# Mutating a minibinder against a bacterial YdhG-like protein

The binder covered a surface of strands and loops on its target, a bacterial YdhG-like domain-containing protein. This surface combined hydrophobic and aromatic side chains with glycine-rich loops and several arginines. The binder was a three-helix protein of 63 residues.

Target sequence: MRKPAKSAVAKKSKSADNKTKPTDADVQAFIAKVANPQRRKDAEILFDLMKKTTGLQPKMWGPSIIGFGSYHYKYESGREGDMCMTGFSPRAAALVVYLIGGVPRTDPLWGTLGKHRLGGSCLYVSKIADIDLSVLEKLIVKSVAYMKKTYQTGA

Starting binder sequence: QSLEEEAKEEFEELIVIQSALLSEREAERFERRLRRSFRRALKSGPDEEELDKFFEAYEEKYQ

Here is the predicted structure of the unmutated complex.
């Protein structure tokens, strides 16, 4: 049984409770329910890419975020929690890639990625065919490297 | 779980994701402003696609 999520801290299934940690099957079941066929196929591509790139097993973070790995944050106030190191969400309006450690906007990789939009740590893509996956892989590696250097991280 | 409850849960996760590169003081200010904006967006009774567009527009605006 999961603990009640009344805390101001993030409330996703925590890595400390391995009994609730989702498997590939749970994530693949979520992807299979994506109604838009293009978005579903693109989600399968990202799932495989991120699993290969990170070497980690995916799990669901909340209702729609497919995440890989985890990091622990703790503020001076004592607020703390866990979140995925990287991941993606096949949303209705776009495919969203979470590059949480960021990559400076000045990095030349952005100019070679293909058609995309950026908002903070989120990379928005209309379809995977619009971007170069080898470039995306390099961006994921850079973002995850920053997270591993900055935070206590785990699988 | 209702669409509104799912959106609130996802919003909480997004707040954490978007704050990873900010100091705690910056994150608290950012979080406070955005929670107010999100609560206003919820009052309109948005569907799933409208919520997605809100998230994208908000993420672009505040980064």
């Amino acid at each position: 049984m999961r603990k009640p999520a009344k805390s101001a801290v993030a409330k996703k299934s925590k890595s400390a409770d391995n009994k609730t940690k989702p498997t590939d099957a749970d994530v693949q079941a979520f992807i299979a329910k994506v109604a838009n066929p293009q978005r579903r196929k693109d989600a399968e591509i990202l799932f495989d890419l991120m699993k290969k790139t990170t070497g980690l097993q995916p799990k669901m973070w909340g209702p729609s975020i497919i995440g890989f790995g985890s990091y622990h944050y703790k503020y001076e106030s004592g607020r703390e929690g866990d979140m995925c190191m990287t991941g993606f969400s096949p949303r209705a309006a776009a495919l969203v890639v979470y590059l949480i450690g960021g990559v400076p906007r000045t990095d030349p990789l952005w100019g070679t990625l293909g058609k995309h939009r950026l908002g903070g740590s989120c990379l928005y893509v209309s379809k995977i065919a619009d971007i170069d996956l080898s470039v995306l892989e390099k961006l994921i590696v850079k973002s995850v490297a920053y997270m591993k250097k900055t935070y206590q991280t785990g699988a | 779980q209702s669409l509104e409850e799912e959106a609130k849960e996802e919003f909480e996760e997004l707040i954490v994701i978007q704050s990873a590169l900010l100091s705690e003081r910056e994150a608290e200010r950012f979080e406070r402003r955005l929670r107010r904006s999100f609560r206003r967006a919820l009052k309109s009774g948005p569907d799933e696609e409208e919520l997605d567009k809100f998230f994208e527009a908000y993420e672009e605006k505040y980064q």

All structures and binding effects were model predictions, and experiments might show otherwise. Each mutant was compared with the parent sequence, the best design up to that point, and its mutations were carried forward only where stated.

## 1. E13I and A20I

Binder Glu13 lay against target Trp61, Ile65 and Met83 and hydrogen-bonded to the Gly62 backbone, while the Ala20 backbone bonded to target Tyr151. Predicted affinity fell sharply. The mutant could not be placed reliably, leaving the cause unclear.

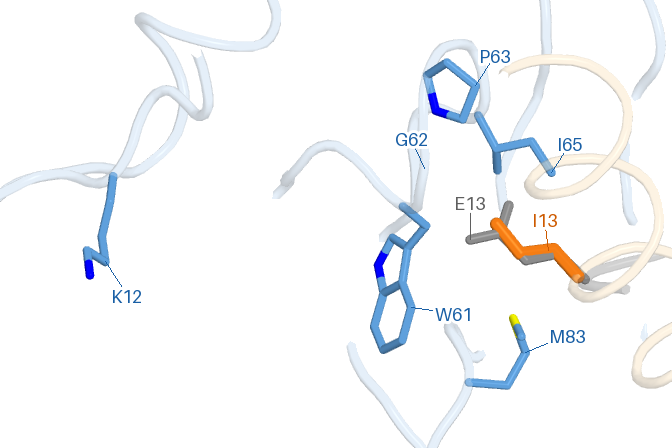
E13I is shown near target Trp61, Gly62, Ile65 and Met83, with the old side chain gray, the new one orange and target residues blue. In every panel, a dashed line is a polar contact in that particular model; the description keeps to bonds found in a majority of the models.

## 2. L21H and E24M

Binder Leu21 touched target Gly101 and Tyr146, and Glu24 met target Tyr75 and hydrogen-bonded to Glu76 and Ser77. A large fall in predicted affinity followed. The binder shifted, with His21 bonding to target Ser121 and Met24 contacting only target Glu76. Losing the glutamate's hydrogen bonds probably contributed.

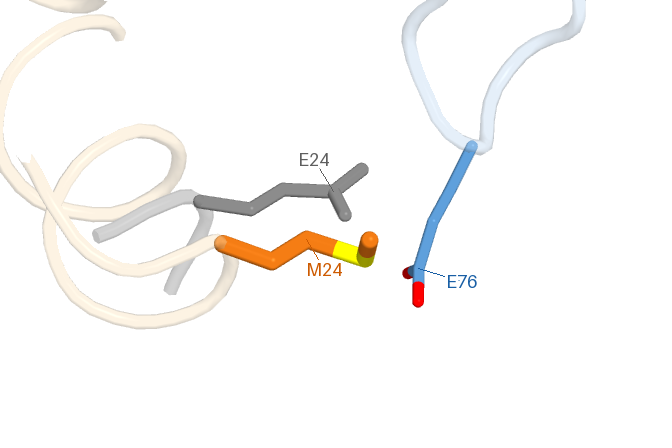
E24M beside target Glu76, with the old binder overlaid on the new pose.

## 3. E31D and E59D

Binder Glu31 formed a salt bridge with target Arg79, and Glu59 contacted target Gly119, Cys122 and Tyr124. Shortening both lowered predicted affinity greatly. No dependable pose emerged, suggesting that preserving charge alone was insufficient.

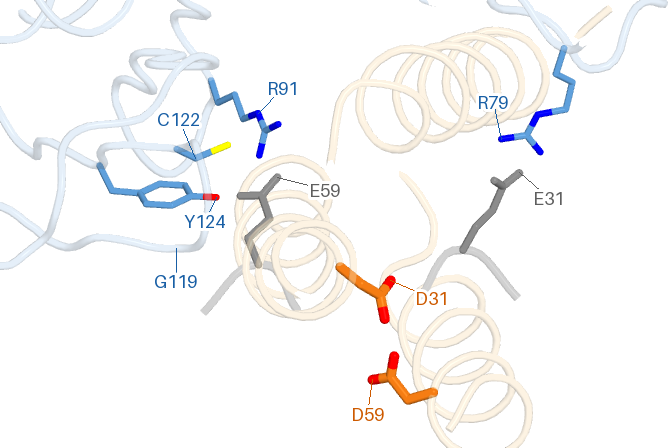
E31D and E59D, overlaid on the earlier pose, near target Arg79, Cys122 and Tyr124.

## 4. A20L and E49W

Binder Ala20 bonded through its backbone to target Tyr151, whereas Glu49 only grazed target Ala92. Predicted affinity dropped steeply. Leu20 reached target Tyr71, Tyr73 and Met83, but Trp49 found no stable partner. Several other contacts disappeared, perhaps because leucine crowded the site.

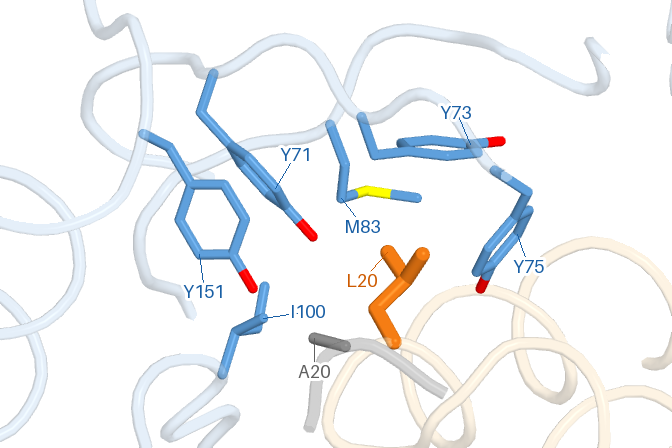
A20L among target Tyr71, Tyr73, Met83 and Tyr151.

## 5. Q18I and E60W

Binder Gln18 hydrogen-bonded to the target backbone at Gly119 and Ser121, and Glu60 paired with target Arg117. Predicted affinity fell far below the parent's. The pose was uncertain, although neither replacement could have reproduced those polar interactions.

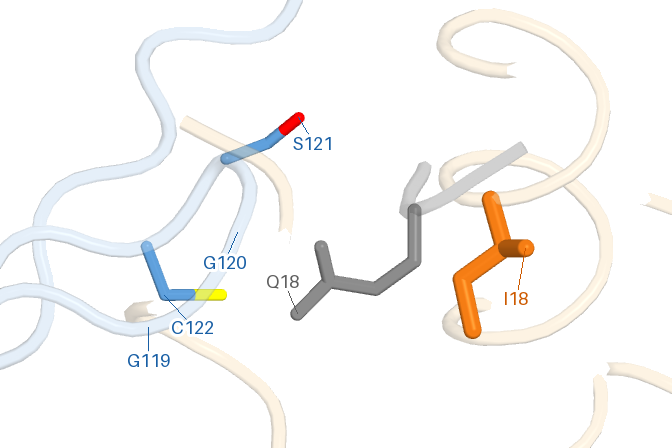
Q18I, overlaid on the earlier pose, beside target Gly119 through Cys122.

## 6. E13L and L21R

Binder Glu13 sat against target Trp61, Ile65 and Met83, and Leu21 against target Gly101 and Tyr146. Predicted affinity rose, and this mutant became the parent sequence. Leu13 contacted target Ile65 and Met83, while Arg21 kept its predecessor's partners. Leucine plausibly suited the hydrophobic patch better than a carboxylate, though neither mutation was tested alone.

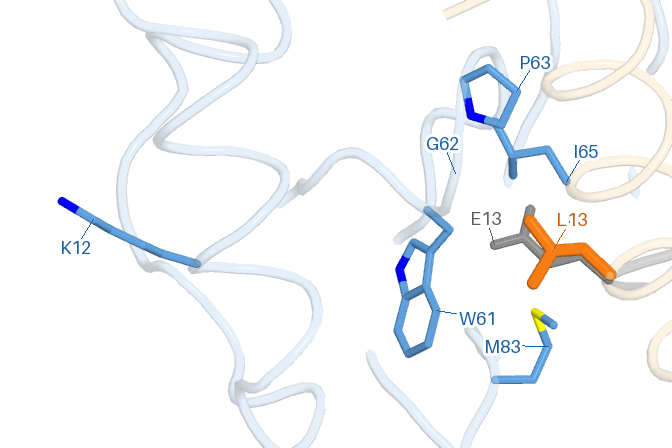
E13L near target Trp61, Ile65 and Met83.

## 7. L14W and E48L

Binder Leu14 rested on target Tyr98, and Glu48 on target Ala92. The mutations lowered predicted affinity. Trp14 merely brushed target Cys122 and Leu48 target Pro63, so neither appeared to replace the lost packing.

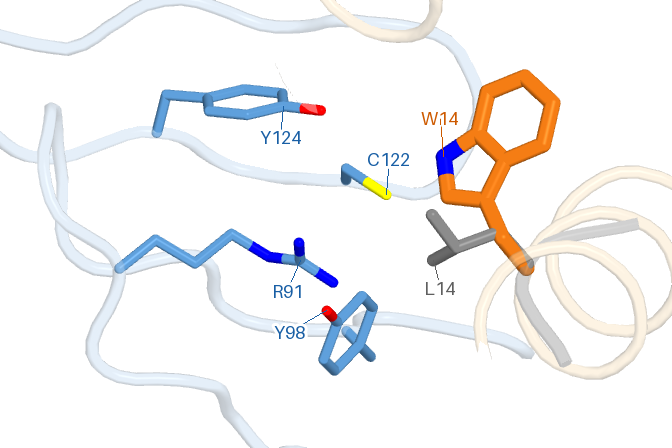
L14W near target Tyr98, Cys122 and Tyr124.

## 8. V16Y and R21N

Binder Val16 contacted target Tyr73 and Met83, while Arg21 touched target Gly101 and Tyr146. Predicted affinity fell substantially. Tyrosine may have been too bulky, but there was no reliable pose to support that explanation.

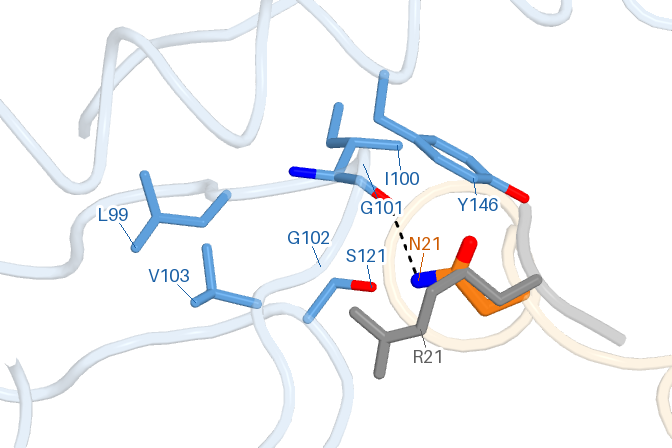
R21N near target Gly101, Gly102 and Tyr146.

## 9. L13G and E56K

Binder Leu13 packed against target Ile65 and Met83, and Glu56 formed a salt bridge with target Arg117. The result was a steep fall in predicted affinity. Gly13 made only a backbone hydrogen bond to target Thr20, and Lys56 put a positive charge beside target Arg117. Lost packing and repulsion could both have contributed.

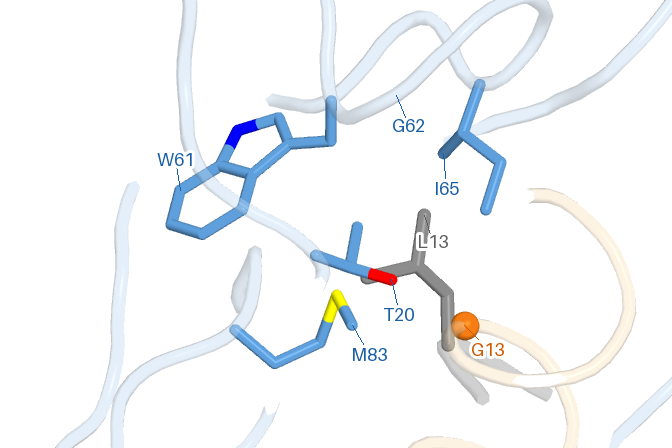
L13G near target Thr20, Ile65 and Met83.

## 10. F55I

Binder Phe55 lightly touched target Arg91 and Tyr124. Predicted affinity fell. Ile55 still grazed target Arg91, but binder Glu59 lost contact with target Gly119. The aromatic ring may have helped position the binder's third helix.

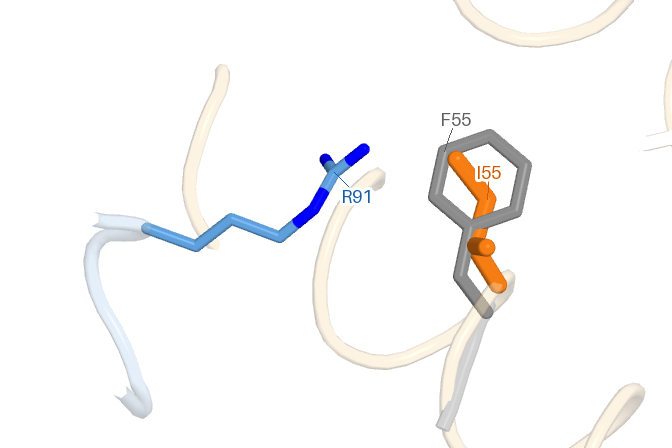
F55I beside target Arg91.

## 11. Q18M

Binder Gln18 lay on target Gly120 and bonded to the backbone on either side. Predicted affinity rose, and Q18M joined the parent sequence. Met18 only skimmed target Ser121, which did not explain the gain. The effect may have been indirect, since binder Glu10, Ile17 and Glu49 gained contacts with target Arg91, Ser121 and Ala93, respectively.

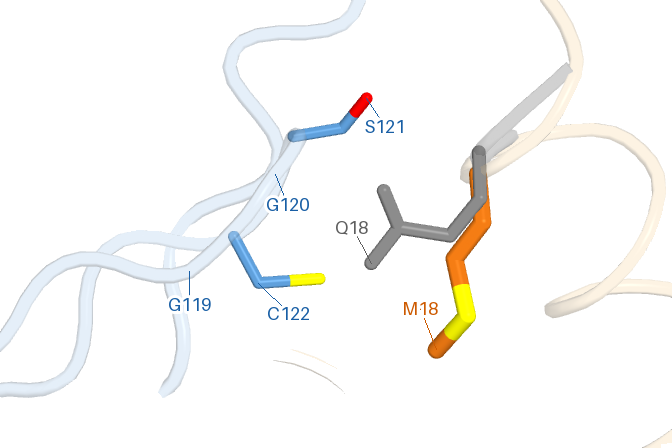
Q18M beside target Gly119 through Cys122.

## 12. A20P

The backbone of binder Ala20 hydrogen-bonded to target Tyr151. With proline there, predicted affinity fell sharply. Pro20 touched target Ile100 instead and the binder shifted, possibly because the rigid ring distorted the end of its first helix.

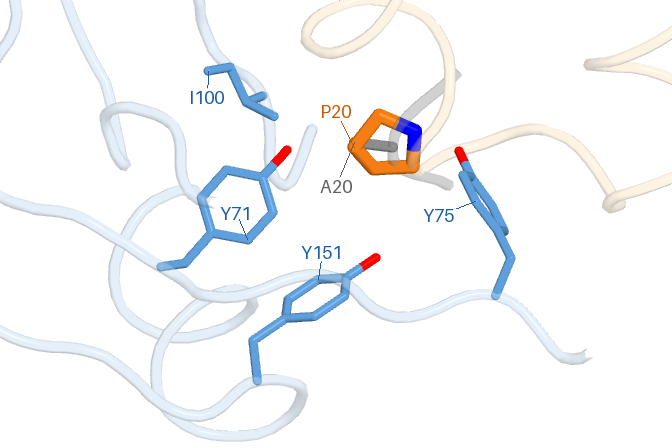
A20P near target Tyr71, Ile100 and Tyr151.

## 13. E48M

Binder Glu48 lay against target Ala92. This single mutation greatly lowered predicted affinity. Met48 made no lasting contact, the pose moved, and binder Glu49 left target Ala93. An acidic residue probably suited this loop because of nearby target Arg91.

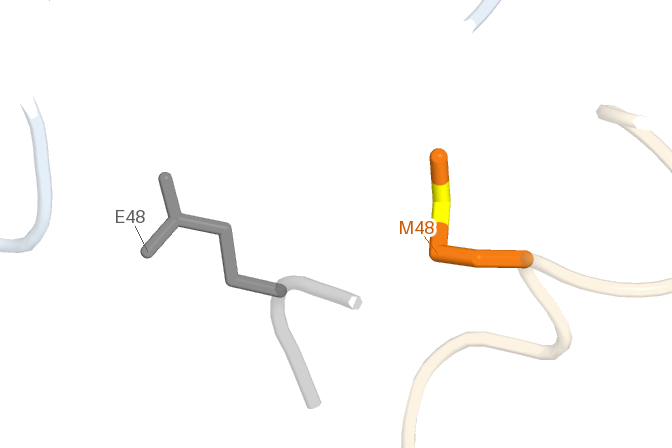
E48M, with the old binder overlaid on the new pose and no target residue close enough to draw.

## 14. V16P and R21F

Binder Val16 touched target Tyr73 and Met83, and Arg21 now hydrogen-bonded to the backbone of target Gly101. Predicted affinity dropped markedly. Pro16 retained only target Tyr73, while Phe21 lay on target Gly120 and Ser121. Helix strain from proline and the missing hydrogen bond were both plausible causes.

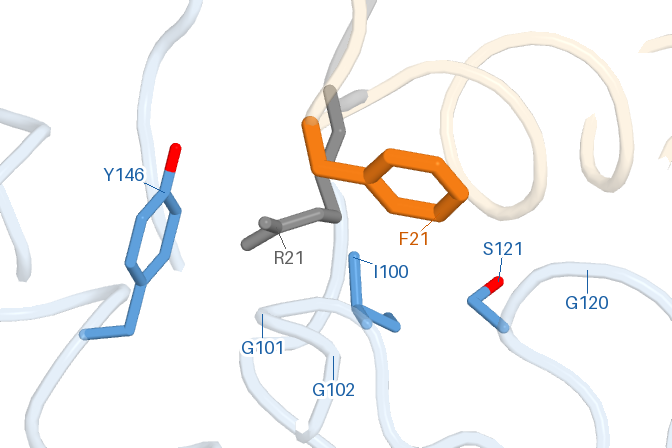
R21F near target Gly101, Gly120 and Ser121.

## 15. E24M and E48L

Binder Glu24 hydrogen-bonded to target Glu76 and Ser77, and Glu48 contacted target Ala92. Predicted affinity fell by a wide margin. Met24 lay along target Lys74, Tyr75 and Glu76, while Leu48 scarcely reached target Arg91. Nonpolar contact apparently did not compensate for hydrogen bonds lost at both loops.

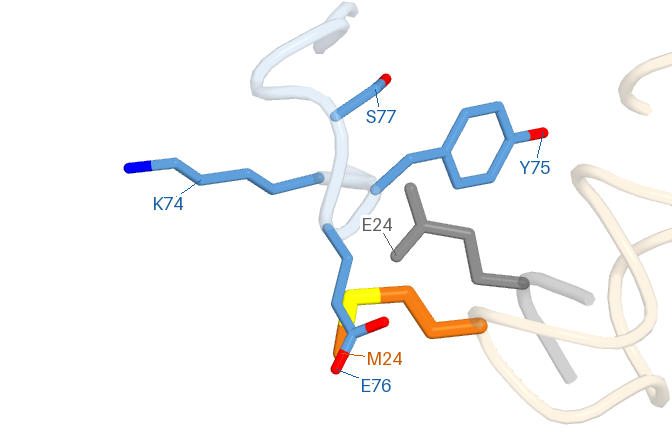
E24M beside target Lys74 through Ser77.

## 16. L3F and E59M

Binder Leu3 had no stable target contact, whereas Glu59 touched target Gly119 and Cys122 and hydrogen-bonded to Gly120, Ser121 and Tyr124. The pair raised predicted affinity and was carried forward. Phe3 remained unengaged, Met59 rested on target Gly119, and binder Met18 settled against target Gly120 and Ser121. Better packing around this loop may have outweighed the lost bonds, but the mutations' effects were not separated.

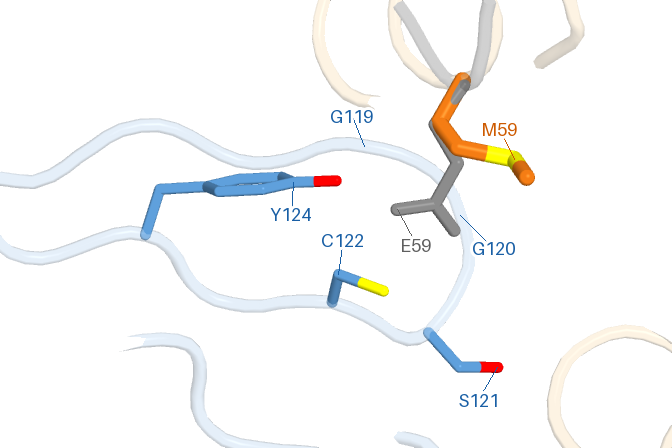
E59M near target Gly119, Ser121 and Tyr124.

## 17. M18I and E24I

Binder Met18 contacted target Gly120 and Ser121, and Glu24 bonded to target Glu76 and Ser77. Predicted affinity fell steeply. The binder adopted a different pose, with Ile18 disengaged and Ile24 against target Phe30, Ser64 and Arg91. The original residues had probably helped set its orientation.

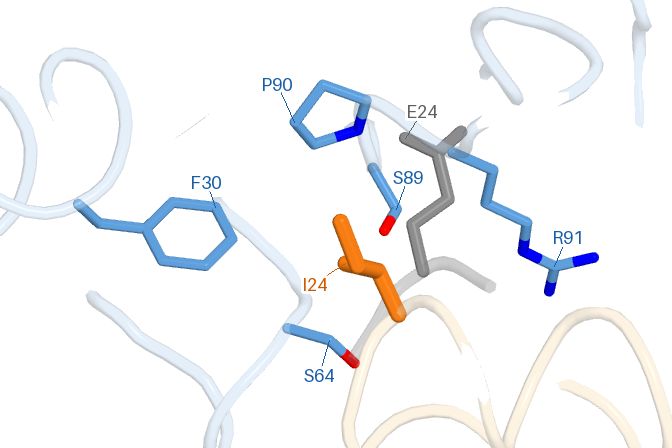
E24I near target Phe30, Ser64 and Arg91, with the old binder overlaid on the new pose.

## 18. E9Y and F55G

Binder Glu9 rested on target Pro63, and Phe55 grazed target Tyr124. Predicted affinity declined. Tyr9 covered target Gly62 and Pro63, and Gly55 stayed marginal, but binder Glu48 lost its salt bridge to target Arg91. Glycine may have loosened the third helix.

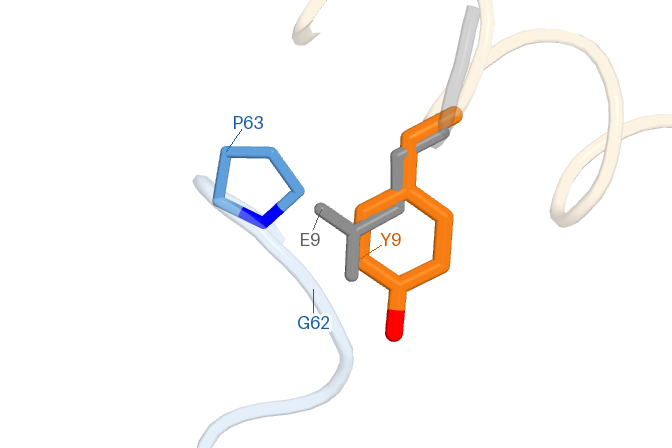
E9Y beside target Gly62 and Pro63.

## The final design and what the target favored

Mutant 16 was the best design, carrying L3F, E13L, Q18M, L21R and E59M. Its predicted affinity was far above that of the starting binder, and its interface was modelled with confidence.

Final binder sequence: QSFEEEAKEEFELLIVIMSARLSEREAERFERRLRRSFRRALKSGPDEEELDKFFEAYMEKYQ

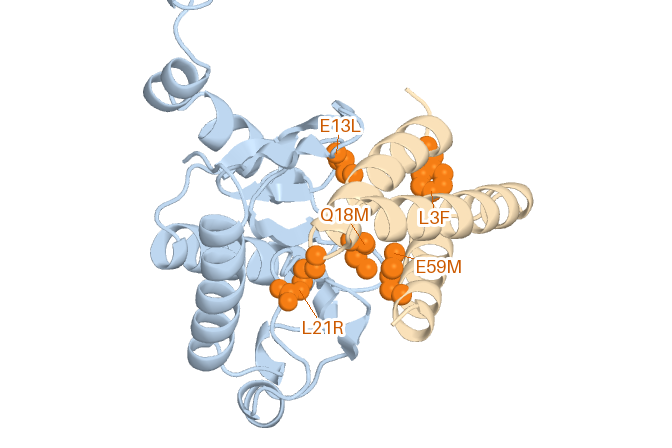
The final complex, with the target pale blue, the binder pale orange and side chains differing from the start as orange spheres.

The predictions favored a hydrophobic face on the first helix, with binder Leu13, Leu14, Val16 and Ile17 covering target Ile65, Tyr73, Met83, Tyr98 and Ile100. At the end of that helix, they favored a small Ala20, followed by Arg21 reaching the backbone of target Gly101. Flexible methionines at binder positions 18 and 59 suited the region around target Gly120, although only Q18M was tested alone.

Around this core, the preferred design kept acidic side chains: binder Glu24 for hydrogen bonds to target Glu76 and Ser77, Glu31 for target Arg79, Glu56 for target Arg117, and Glu10, Glu48 and Asp52 for target Arg91. It also kept the aromatic Phe55 despite its light contact. The predictions disfavored nonpolar replacements at binder positions 24 and 48, larger residues at 20, isoleucine at 18, a positive charge at 56, and proline or glycine at helical interface positions, though much of that evidence came from paired mutations.